# Shaping a nanobody against the sulfurtransferase GlpE

The surface of interest on the thiosulfate sulfurtransferase GlpE was a patch of helices and neighbouring loops, where aliphatic and aromatic side chains lay among polar and charged ones. The binder was a nanobody of 120 residues. All structures and binding outcomes described here were predicted by computer, and none came from an experiment.

Target sequence: MSSYKQISVEETKEMISSDIYLLDIRDKSSYSSSHISGAIHVSNESIDEFVANADKDKKTIIYCYKGISSRDAAQYFFDIGFKDVFSMQGGYEMWVDSDV

Starting nanobody: EVQLLESGGGEVQPGGSLRLSCAASGFTVSNDPLSWYRQAPGKQREWVSVILLGDLTNYAESVKGRFTISRDNAKNTLYLQMSSLRAEDTAVYYCAKWVRGEALVTALYWGQGTLVTVKP

Predicted structure:
């Protein structure tokens, strides 16, 4: 059975210019302070509306702080019909470190 | 304490219909995304359907047009109306609730399951 996939920061950088969903699931203060360019903030309050309106065939990359909780979120998105879902390894922390 | 109790399973002929119920306690069914999953003998558990806030719904392609998810907030109960049943729909059916945390979604609560058997 298929499942969500893991994706590296480097692979994400290669995809970010494509037509994808890039989802930041950190808290709102963290997102507002700094986030990956083009990322959409998704919270417990907004997730249902996002999912209802989303193109479920579109590649979807999800990141959190360290790449742990985004795995559960990625499984959720896959389990509700998104076809191509990724959890970014290392989260925003690794993204920032790689952007040196 | 969150509890989910499935019921309504049984034997049915191909082409038949069945309505599954999931009685919830410890939370209000209107406040959380709720799902149905199923597990056929010898297979991995698979997602079937979800109901979201505002009664927005989505379905696995294999059941779309045949199954309808709904909830009754007064009875605090989730339902799965199944019609045009086929042999491949034979499975133990589970309802599930996502736990919310600081990160968006962290875990699932599962019911104990109810068996649906579609006779060959």
């Amino acid at each position: 059975m298929s499942s969500y996939k893991q994706i590296s920061v480097e692979e994400t950088k290669e995809m970010i210019s494509s037509d994808i969903y890039l989802l930041d699931i950190r808290d709102k203060s963290s997102y507002s302070s700094s986030h990956i360019s083009g990322a959409i903030h998704v919270s417990n309050e907004s997730i249902d509306e996002f999912v209802a309106n989303a193109d479920k065939d579109k590649k979807t990359i999800i990141y959190c702080y360290k790449g742990i909780s985004s795995r559960d979120a990625a499984q959720y998105f896959f389990d509700i019909g998104f076809k191509d879902v990724f959890s970014m390894q290392g989260g925003y922390e690794m993204w920032v470190d790689s952007d040196v | 304490e969150v509890q989910l109790l499935e019921s309504g399973g049984g034997e049915v002929q191909p082409g038949g219909s069945l309505r599954l119920s999931c009685a919830a306690s410890g939370f209000t069914v209107s406040n959380d995304p709720l799902s149905w999953y199923r597990q056929a003998p010898g297979k991995q558990r698979e997602w079937v359907s979800v109901i979201l806030l505002g009664d927005l719904t989505n379905y696995a392609e294999s059941v779309k047009g045949r199954f309808t998810i709904s909830r009754d907030n007064a009875k605090n109960t989730l339902y799965l109306q199944m019609s045009s049943l086929r042999a491949e729909d034979t499975a133990v059916y589970y309802c599930a609730k996502w736990v919310r945390g600081e990160a968006l979604v962290t875990a699932l609560y599962w019911g104990q399951g109810t068996l649906v058997t579609v006779k060959p």

Numbering runs sequentially along each chain and follows no antibody scheme. The helical part of the target patch included Ile47, Asp48, Val51, Ala52, Asp72, Tyr76, Asp79 and Ile80, while its loops supplied Ile25, Arg26, Ser43, Asn44, Lys56 and Tyr65. Each mutant was made from the best design so far and compared with it. The starting nanobody could not be placed reliably on the target.

## 1. Valine in place of Leu56

Leu56 lay in CDR2, the nanobody's second binding loop, and had no assignable contacts. Swapping in valine was predicted to leave the nanobody a weaker binder. The mutant also lacked a dependable binding position, so contacts could not explain the difference. Leucine stayed.

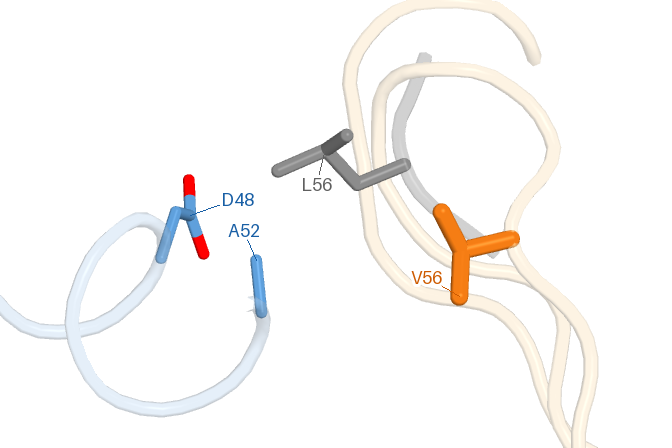
Valine in place of Leu56 near target Asp48 and Ala52, with the old side chain gray, the new one orange and the target's residues blue. Here and below, any dashes link polar atoms that lie close in one sampled model; the text goes by what most predictions agree on, which may be fewer bonds.

## 2. Arginine in place of Leu53, phenylalanine in place of Arg100

Neither Leu53 in CDR2 nor Arg100 in CDR3 had known partners on the target. With arginine at 53 and phenylalanine at 100, the predicted affinity rose, and this mutant became the best design so far.

The nanobody now took up a defined position. Its Arg53 hydrogen-bonded to target Asn44, backbone included, and formed a salt bridge with target Asp48. Its Phe100 rested against target Asn44 and Tyr76. A charge pair beside an aromatic contact plausibly anchored the complex, although the credit could not be divided between the mutations.

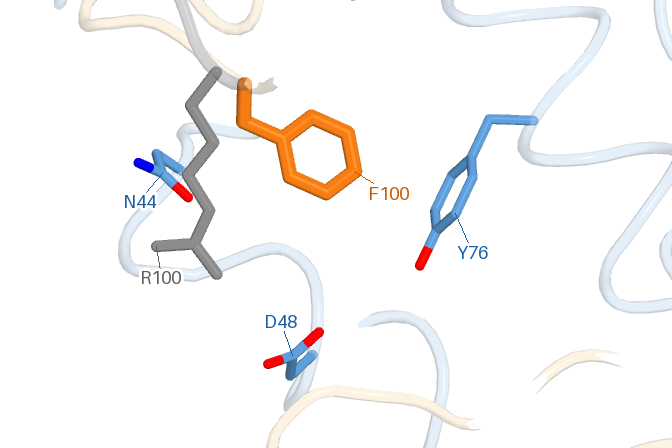
Phenylalanine in place of Arg100, with target Asn44, Asp48 and Tyr76.

## 3. Aspartate in place of Arg53, asparagine in place of Gly101

The binder's Arg53 held target Asn44 and Asp48, while Gly101 in CDR3 only grazed that asparagine. Much weaker binding was computed for this pair of mutations, and both were dropped.

No reliable binding position remained. Aspartate probably set a negative charge against target Asp48, turning attraction into repulsion. Losing glycine's flexibility may also have strained CDR3.

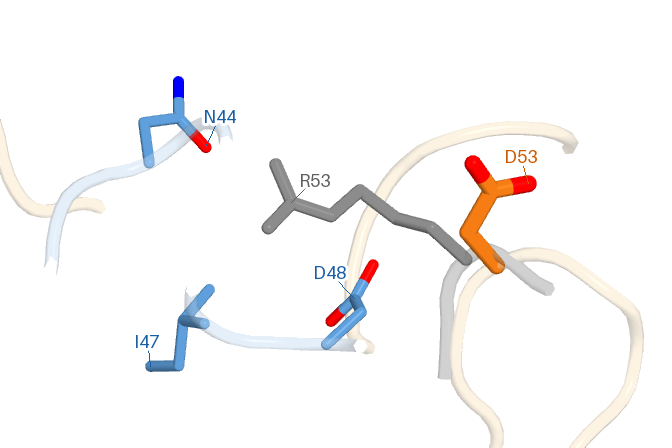
Aspartate in place of Arg53, laid onto the earlier design's pose, with target Asn44, Ile47 and Asp48.

## 4. Asparagine in place of Ala103, lysine in place of Thr106

In CDR3, Ala103 brushed target Ile25, and Thr106 had no consistent partner. In silico, the mutations lowered affinity, so neither was kept.

The mutant could not be placed with confidence, which left the cause uncertain. A polar amide may have suited the neighbourhood of target Ile25 poorly, or the long, charged lysine may have disturbed the loop.

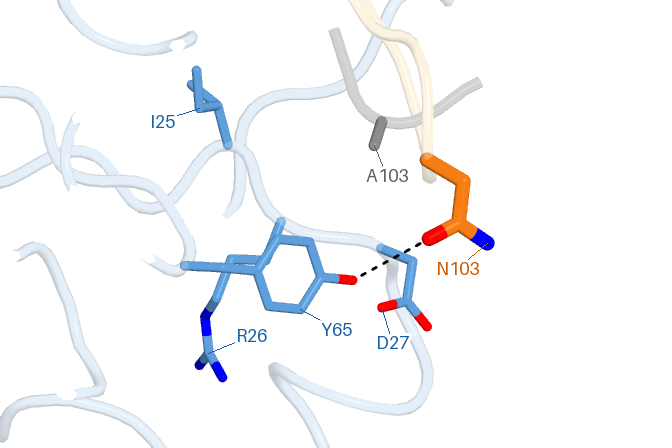
Asparagine in place of Ala103, with target Ile25, Arg26, Asp27 and Tyr65.

## 5. Isoleucine in place of Leu56

The binder's Leu56 made glancing contact with target Ala52. Swapping in isoleucine gave a weaker binder in the prediction, and leucine was retained.

The binding position became uncertain. Isoleucine branches closer to the backbone than leucine, but so marginal a contact did not explain the loss.

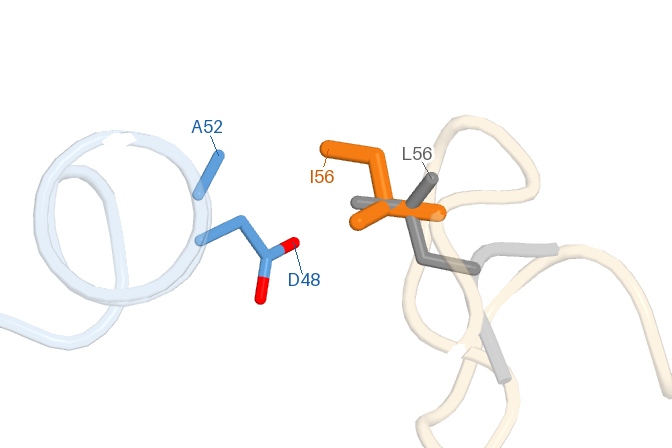
Isoleucine in place of Leu56, with target Asp48 and Ala52.

## 6. Histidine in place of Arg53

The binder's Arg53 supplied hydrogen bonds to target Asn44 and the salt bridge to target Asp48. With histidine there, the modelled affinity fell, and arginine stayed.

The nanobody no longer settled into a clear position. Histidine is shorter and mostly uncharged at neutral pH, so it probably could not span both target residues or pair as well with the carboxylate. As a lone mutation, this gave direct support for arginine at 53.

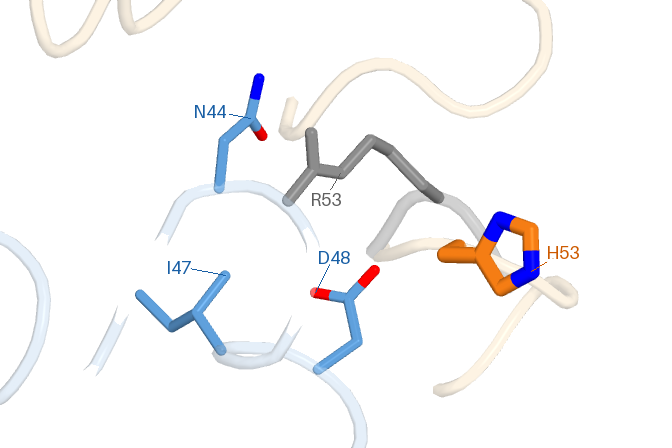
Histidine in place of Arg53, laid onto the earlier design's pose, with target Asn44, Ile47 and Asp48.

## 7. Arginine in place of Phe100, isoleucine in place of Leu104

In CDR3, Phe100 lay against target Asn44 and Tyr76, and Leu104 nestled among target Ile25, Ser43 and Ile47. Weaker binding was computed for the mutant, which was set aside.

Its contacts could not be assigned reliably. Restoring arginine presumably sacrificed aromatic packing, and isoleucine may have fitted leucine's niche poorly. Either could have caused the decline.

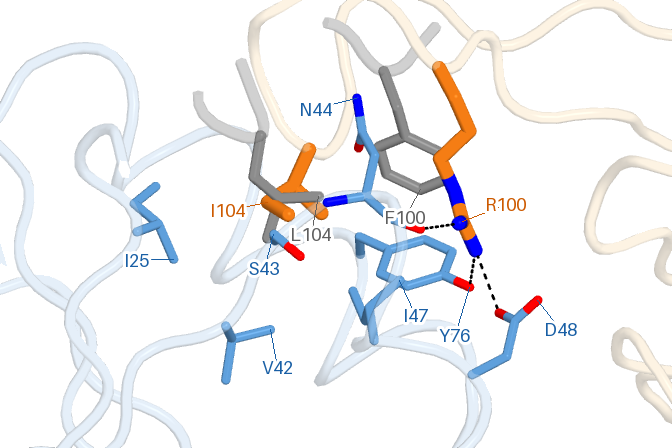
Isoleucine in place of Leu104 and arginine in place of Phe100, with target residues including Ile25, Asn44, Ile47 and Tyr76.

## 8. Isoleucine in place of Val29, phenylalanine in place of Asn58

Val29 in CDR1 had no lasting contact with the target, and Asn58 in CDR2 only skimmed target Ile80 and Gly81. In silico, the pair raised affinity greatly, and both mutations were carried forward.

The binder's Phe58 lay against target Val51 and Lys56, while its Ile29 still had no steady partner. A phenyl ring can cover both a valine and the hydrocarbon stem of a lysine, making this the likelier source of the gain. An indirect contribution from Ile29 could not be excluded.

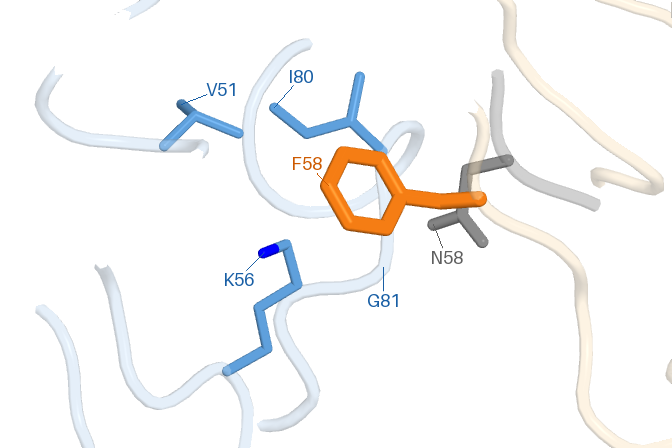
Phenylalanine in place of Asn58, with target Val51, Lys56, Ile80 and Gly81.

## 9. Isoleucine in place of Leu52, tryptophan in place of Phe100, valine in place of Leu104

Leu52 in CDR2 lightly touched target Val51 and Tyr76. In CDR3, Phe100 met target Asn44, Ile47 and Tyr76, and Leu104 met target Ile25, Ser43, Asn44 and Ile47. Swapping in all three residues was predicted to leave a far weaker binder, and none was kept.

The binder's Trp100 retained phenylalanine's partners, and its Ile52 and Arg53 pressed against target Asp48. Val104, however, lost leucine's contacts and merely grazed target Ser69. The shorter side chain probably failed to fill the niche, although the other mutations may have shared the blame.

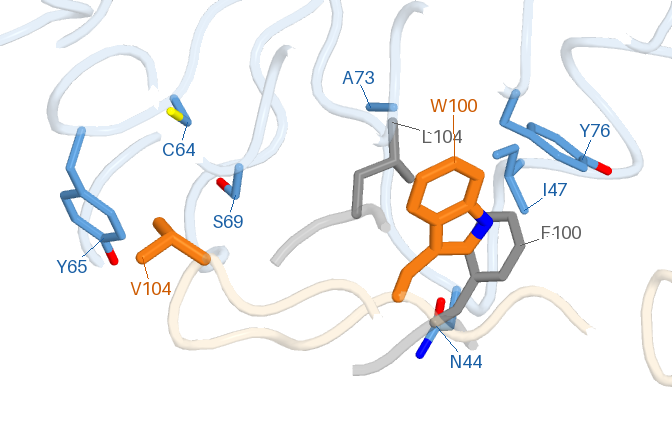
Valine in place of Leu104 and tryptophan in place of Phe100, with the old binder laid onto the new pose near target Asn44, Ile47, Ser69 and Tyr76.

## 10. Methionine in place of Leu34, tyrosine in place of Trp98

Leu34 in CDR1 had no regular target contact, whereas Trp98 in CDR3 spread over target Gln75, Tyr76 and Asp79. With these mutations, the predicted affinity fell, and the best design so far stood.

The binder's Tyr98 still met target Tyr76 and Asp79 and gained a hydrogen bond to the latter, but it lost target Gln75. That bond may not have compensated for the smaller ring. Met34 remained off the interface and could have altered the nanobody's internal packing.

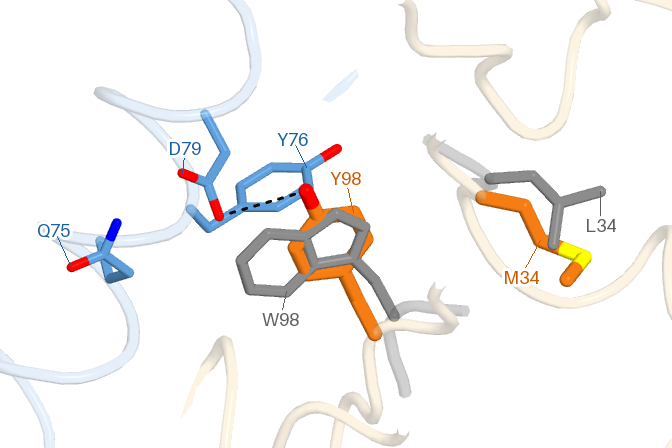
Tyrosine in place of Trp98 and methionine in place of Leu34, with target Gln75, Tyr76 and Asp79.

## 11. Tyrosine in place of Asp32

Asp32 in CDR1 made no sustained contact with the target. In silico, tyrosine raised affinity, and the mutant became the best design so far.

Tyr32 had no steady partner either, but CDR3 rearranged its contacts. The binder's Ala103 reached target Arg26 and Tyr65, and its Thr106 reached target Asp72, while its Val105 left target Asp72, Ala73 and Tyr76. The benefit therefore seemed indirect, perhaps arising from loop shape or from removing a negative charge near a surface rich in aspartate.

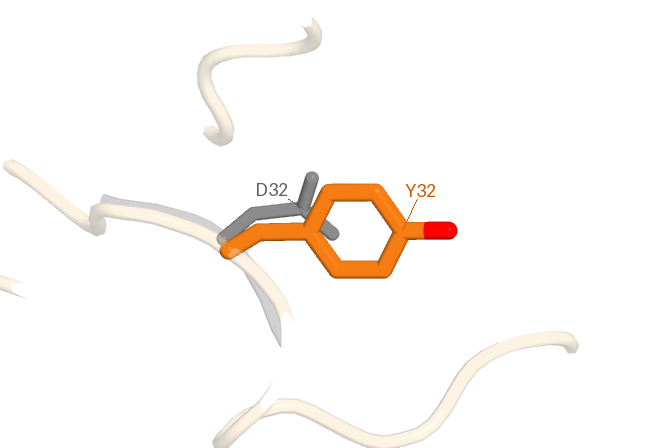
Tyrosine in place of Asp32, with no target residue close enough to be drawn.

## 12. Glutamate in place of Phe58, arginine in place of Trp98

The binder's Phe58 covered target Val51 and Lys56, and its Trp98 covered target Tyr76 and Asp79. Far weaker binding was computed for the charged replacements, and both were discarded.

Glu58 lay against target Ile80, Arg98 kept only target Tyr76, and the binder's Arg53 added packing against target Asp48. Neither new charge formed a salt bridge, although each replaced a ring that had touched an oppositely charged residue. The mutant probably surrendered hydrophobic contact for little return.

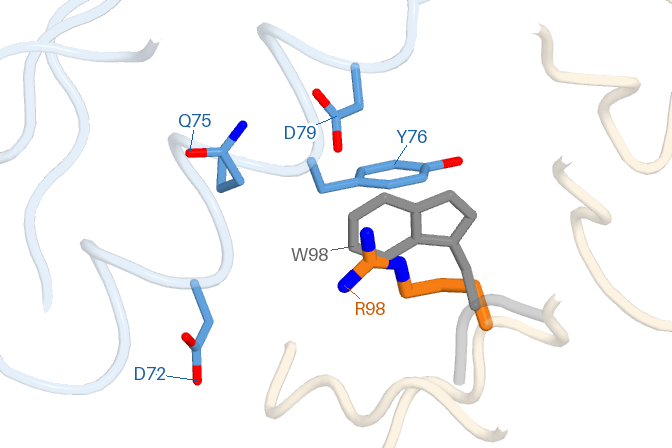
Arginine in place of Trp98, with target Asp72, Gln75, Tyr76 and Asp79.

## 13. Phenylalanine in place of Trp98, isoleucine in place of Thr106

In CDR3, Trp98 rested on target Tyr76 and Asp79, and Thr106 on target Asp72 and Ala73. Swapping in this pair left a much weaker binder in the model, so neither mutation was adopted.

The nanobody shifted. Its Phe98 met target Asp72, Ala73 and Tyr76, and its Ile106 met target Ile25, Tyr65 and Ser69, with a backbone hydrogen bond to that serine. Binder Tyr32 and Arg53 also gained contacts, but framework residues Tyr37 and Trp47 lost their hydrogen bonds to target Asp79. Those losses apparently outweighed the gains.

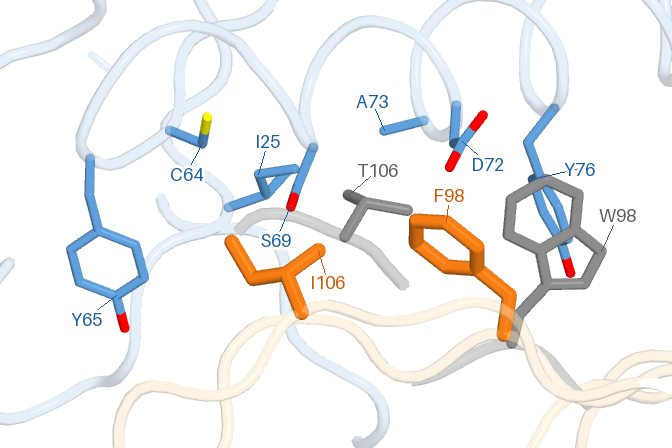
Phenylalanine in place of Trp98 and isoleucine in place of Thr106, with the old binder laid onto the new pose near target Ile25, Tyr65, Ser69, Asp72 and Tyr76.

## 14. Glycine in place of Pro33, leucine in place of Val50

Pro33 in CDR1 just reached target Tyr76, and Val50 in CDR2 sat against target Ile80. With these mutations, the computed affinity fell sharply, and both were rejected.

The binder's Gly33 had no stable contact, while its Leu50 touched target Tyr76 and Ile80. The nanobody moved, gaining contacts through Arg53 and Trp98 but loosening the hold of its Tyr37 and Trp47 around target Asp79 and Gly81. Leucine's bulk or glycine's flexibility may have displaced the framework.

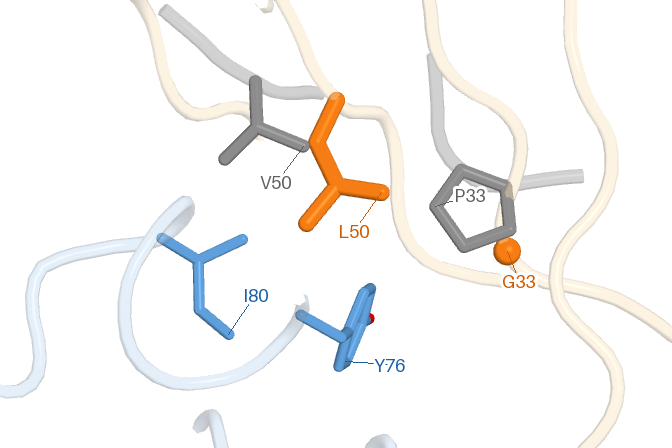
Leucine in place of Val50 and glycine in place of Pro33, with target Tyr76 and Ile80.

## 15. Serine in place of Arg53, leucine in place of Trp98, isoleucine in place of Phe100

The binder's Arg53 bonded to target Asn44 and Asp48, its Trp98 touched target Tyr76 and Asp79, and its Phe100 touched target Asn44, Ile47 and Tyr76. Much weaker binding was computed for the triple mutant, which went no further.

In a shifted complex, Ser53 hydrogen-bonded to target Asn44 and Asp48 without a salt bridge. Leu98 kept only target Tyr76, and Ile100 lay against target Ser43 and Asn44, bonding to the latter through its backbone. Binder Tyr32, Pro33 and Val50 gained packing, but framework contacts with target Asp79 and Gly81 were lost. The new interactions apparently could not replace the charge pair, the rings and the framework's grip.

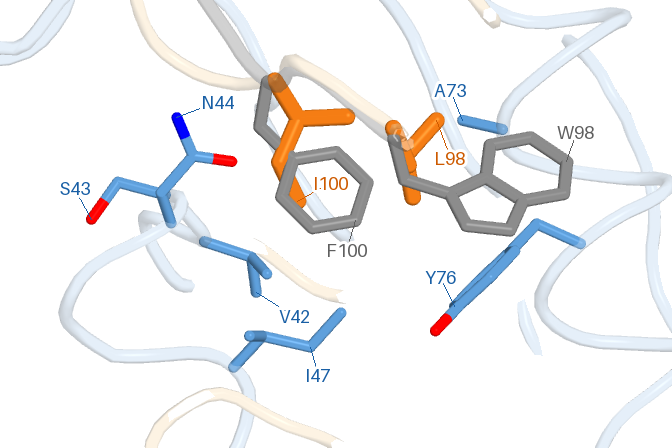
Isoleucine in place of Phe100 and leucine in place of Trp98, with the old binder laid onto the new pose near target Ser43, Asn44, Ile47 and Tyr76.

## 16. Threonine in place of Pro33, glycine in place of Asp55, valine in place of Leu56

The binder's Pro33 grazed target Tyr76. In CDR2, Asp55 had no steady partner, and Leu56 rested on target Ala52. In silico, the three mutations raised affinity, and all were kept.

Thr33 made fuller contact with target Tyr76, and the binder's Arg53 added a backbone hydrogen bond to target Asp48. Gly55 remained without a partner, while Val56 only brushed target Ala52. Better packing, a more pliable CDR2 or less negative charge may have helped. Valine at 56 had fared worse alone in the starting design, so it may simply have been tolerated here.

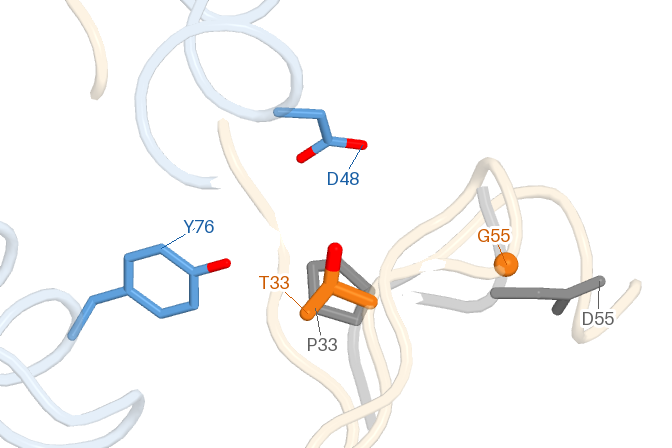
Threonine in place of Pro33 and glycine in place of Asp55, with target Asp48 and Tyr76.

## The resulting design and the target's preferences

Mutant 16 was the best design overall, with a confidently modelled interface and far better predicted binding than the starting nanobody.

Final sequence: EVQLLESGGGEVQPGGSLRLSCAASGFTISNYTLSWYRQAPGKQREWVSVILRGGVTFYAESVKGRFTISRDNAKNTLYLQMSSLRAEDTAVYYCAKWVFGEALVTALYWGQGTLVTVKP

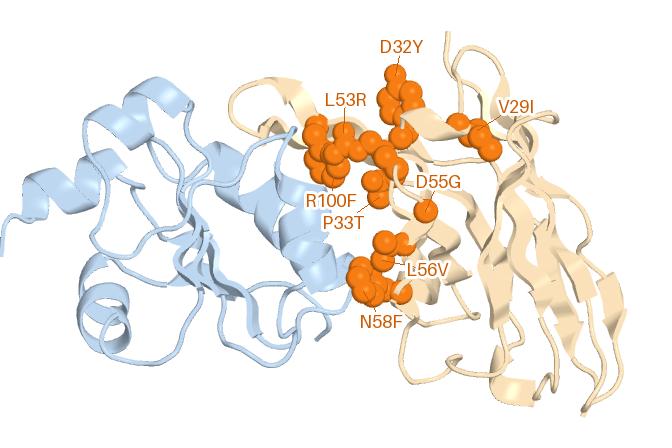
The whole final complex, with the target pale blue, the binder pale orange and the side chains that differ from the start as orange spheres.

The predictions favored a long, positive side chain at binder position 53, where arginine engaged target Asn44 and Asp48. They also favored aromatic rings on the binder: Phe58 against target Val51 and Lys56, Trp98 against target Tyr76, and Phe100 against target Asn44, Ile47 and Tyr76. Leucine at 104 suited the niche formed by target Ile25, Ser43 and Ile47.

Smaller binder residues completed the fit, with Thr33 on target Tyr76, Val50 on target Ile80, Leu52 on target Asp48 and Val51, Ala103 on target Arg26 and Tyr65, and Thr106 on target Asp72. The nanobody's framework also took part, as aromatic Tyr37 and Trp47 hydrogen-bonded to target Asp79. Replacing the binder's idle aspartates at 32 and 55 accompanied predicted gains.

The predictions disfavored mutants that removed the positive charge at 53, put charges in place of the interface rings, shrank Trp98 or Leu104, or pulled the framework away from target Asp79, even when new contacts formed elsewhere. Most of these preferences were inferred from combined mutations. Arginine over histidine at 53 and tyrosine over aspartate at 32 had the firmer support of single changes.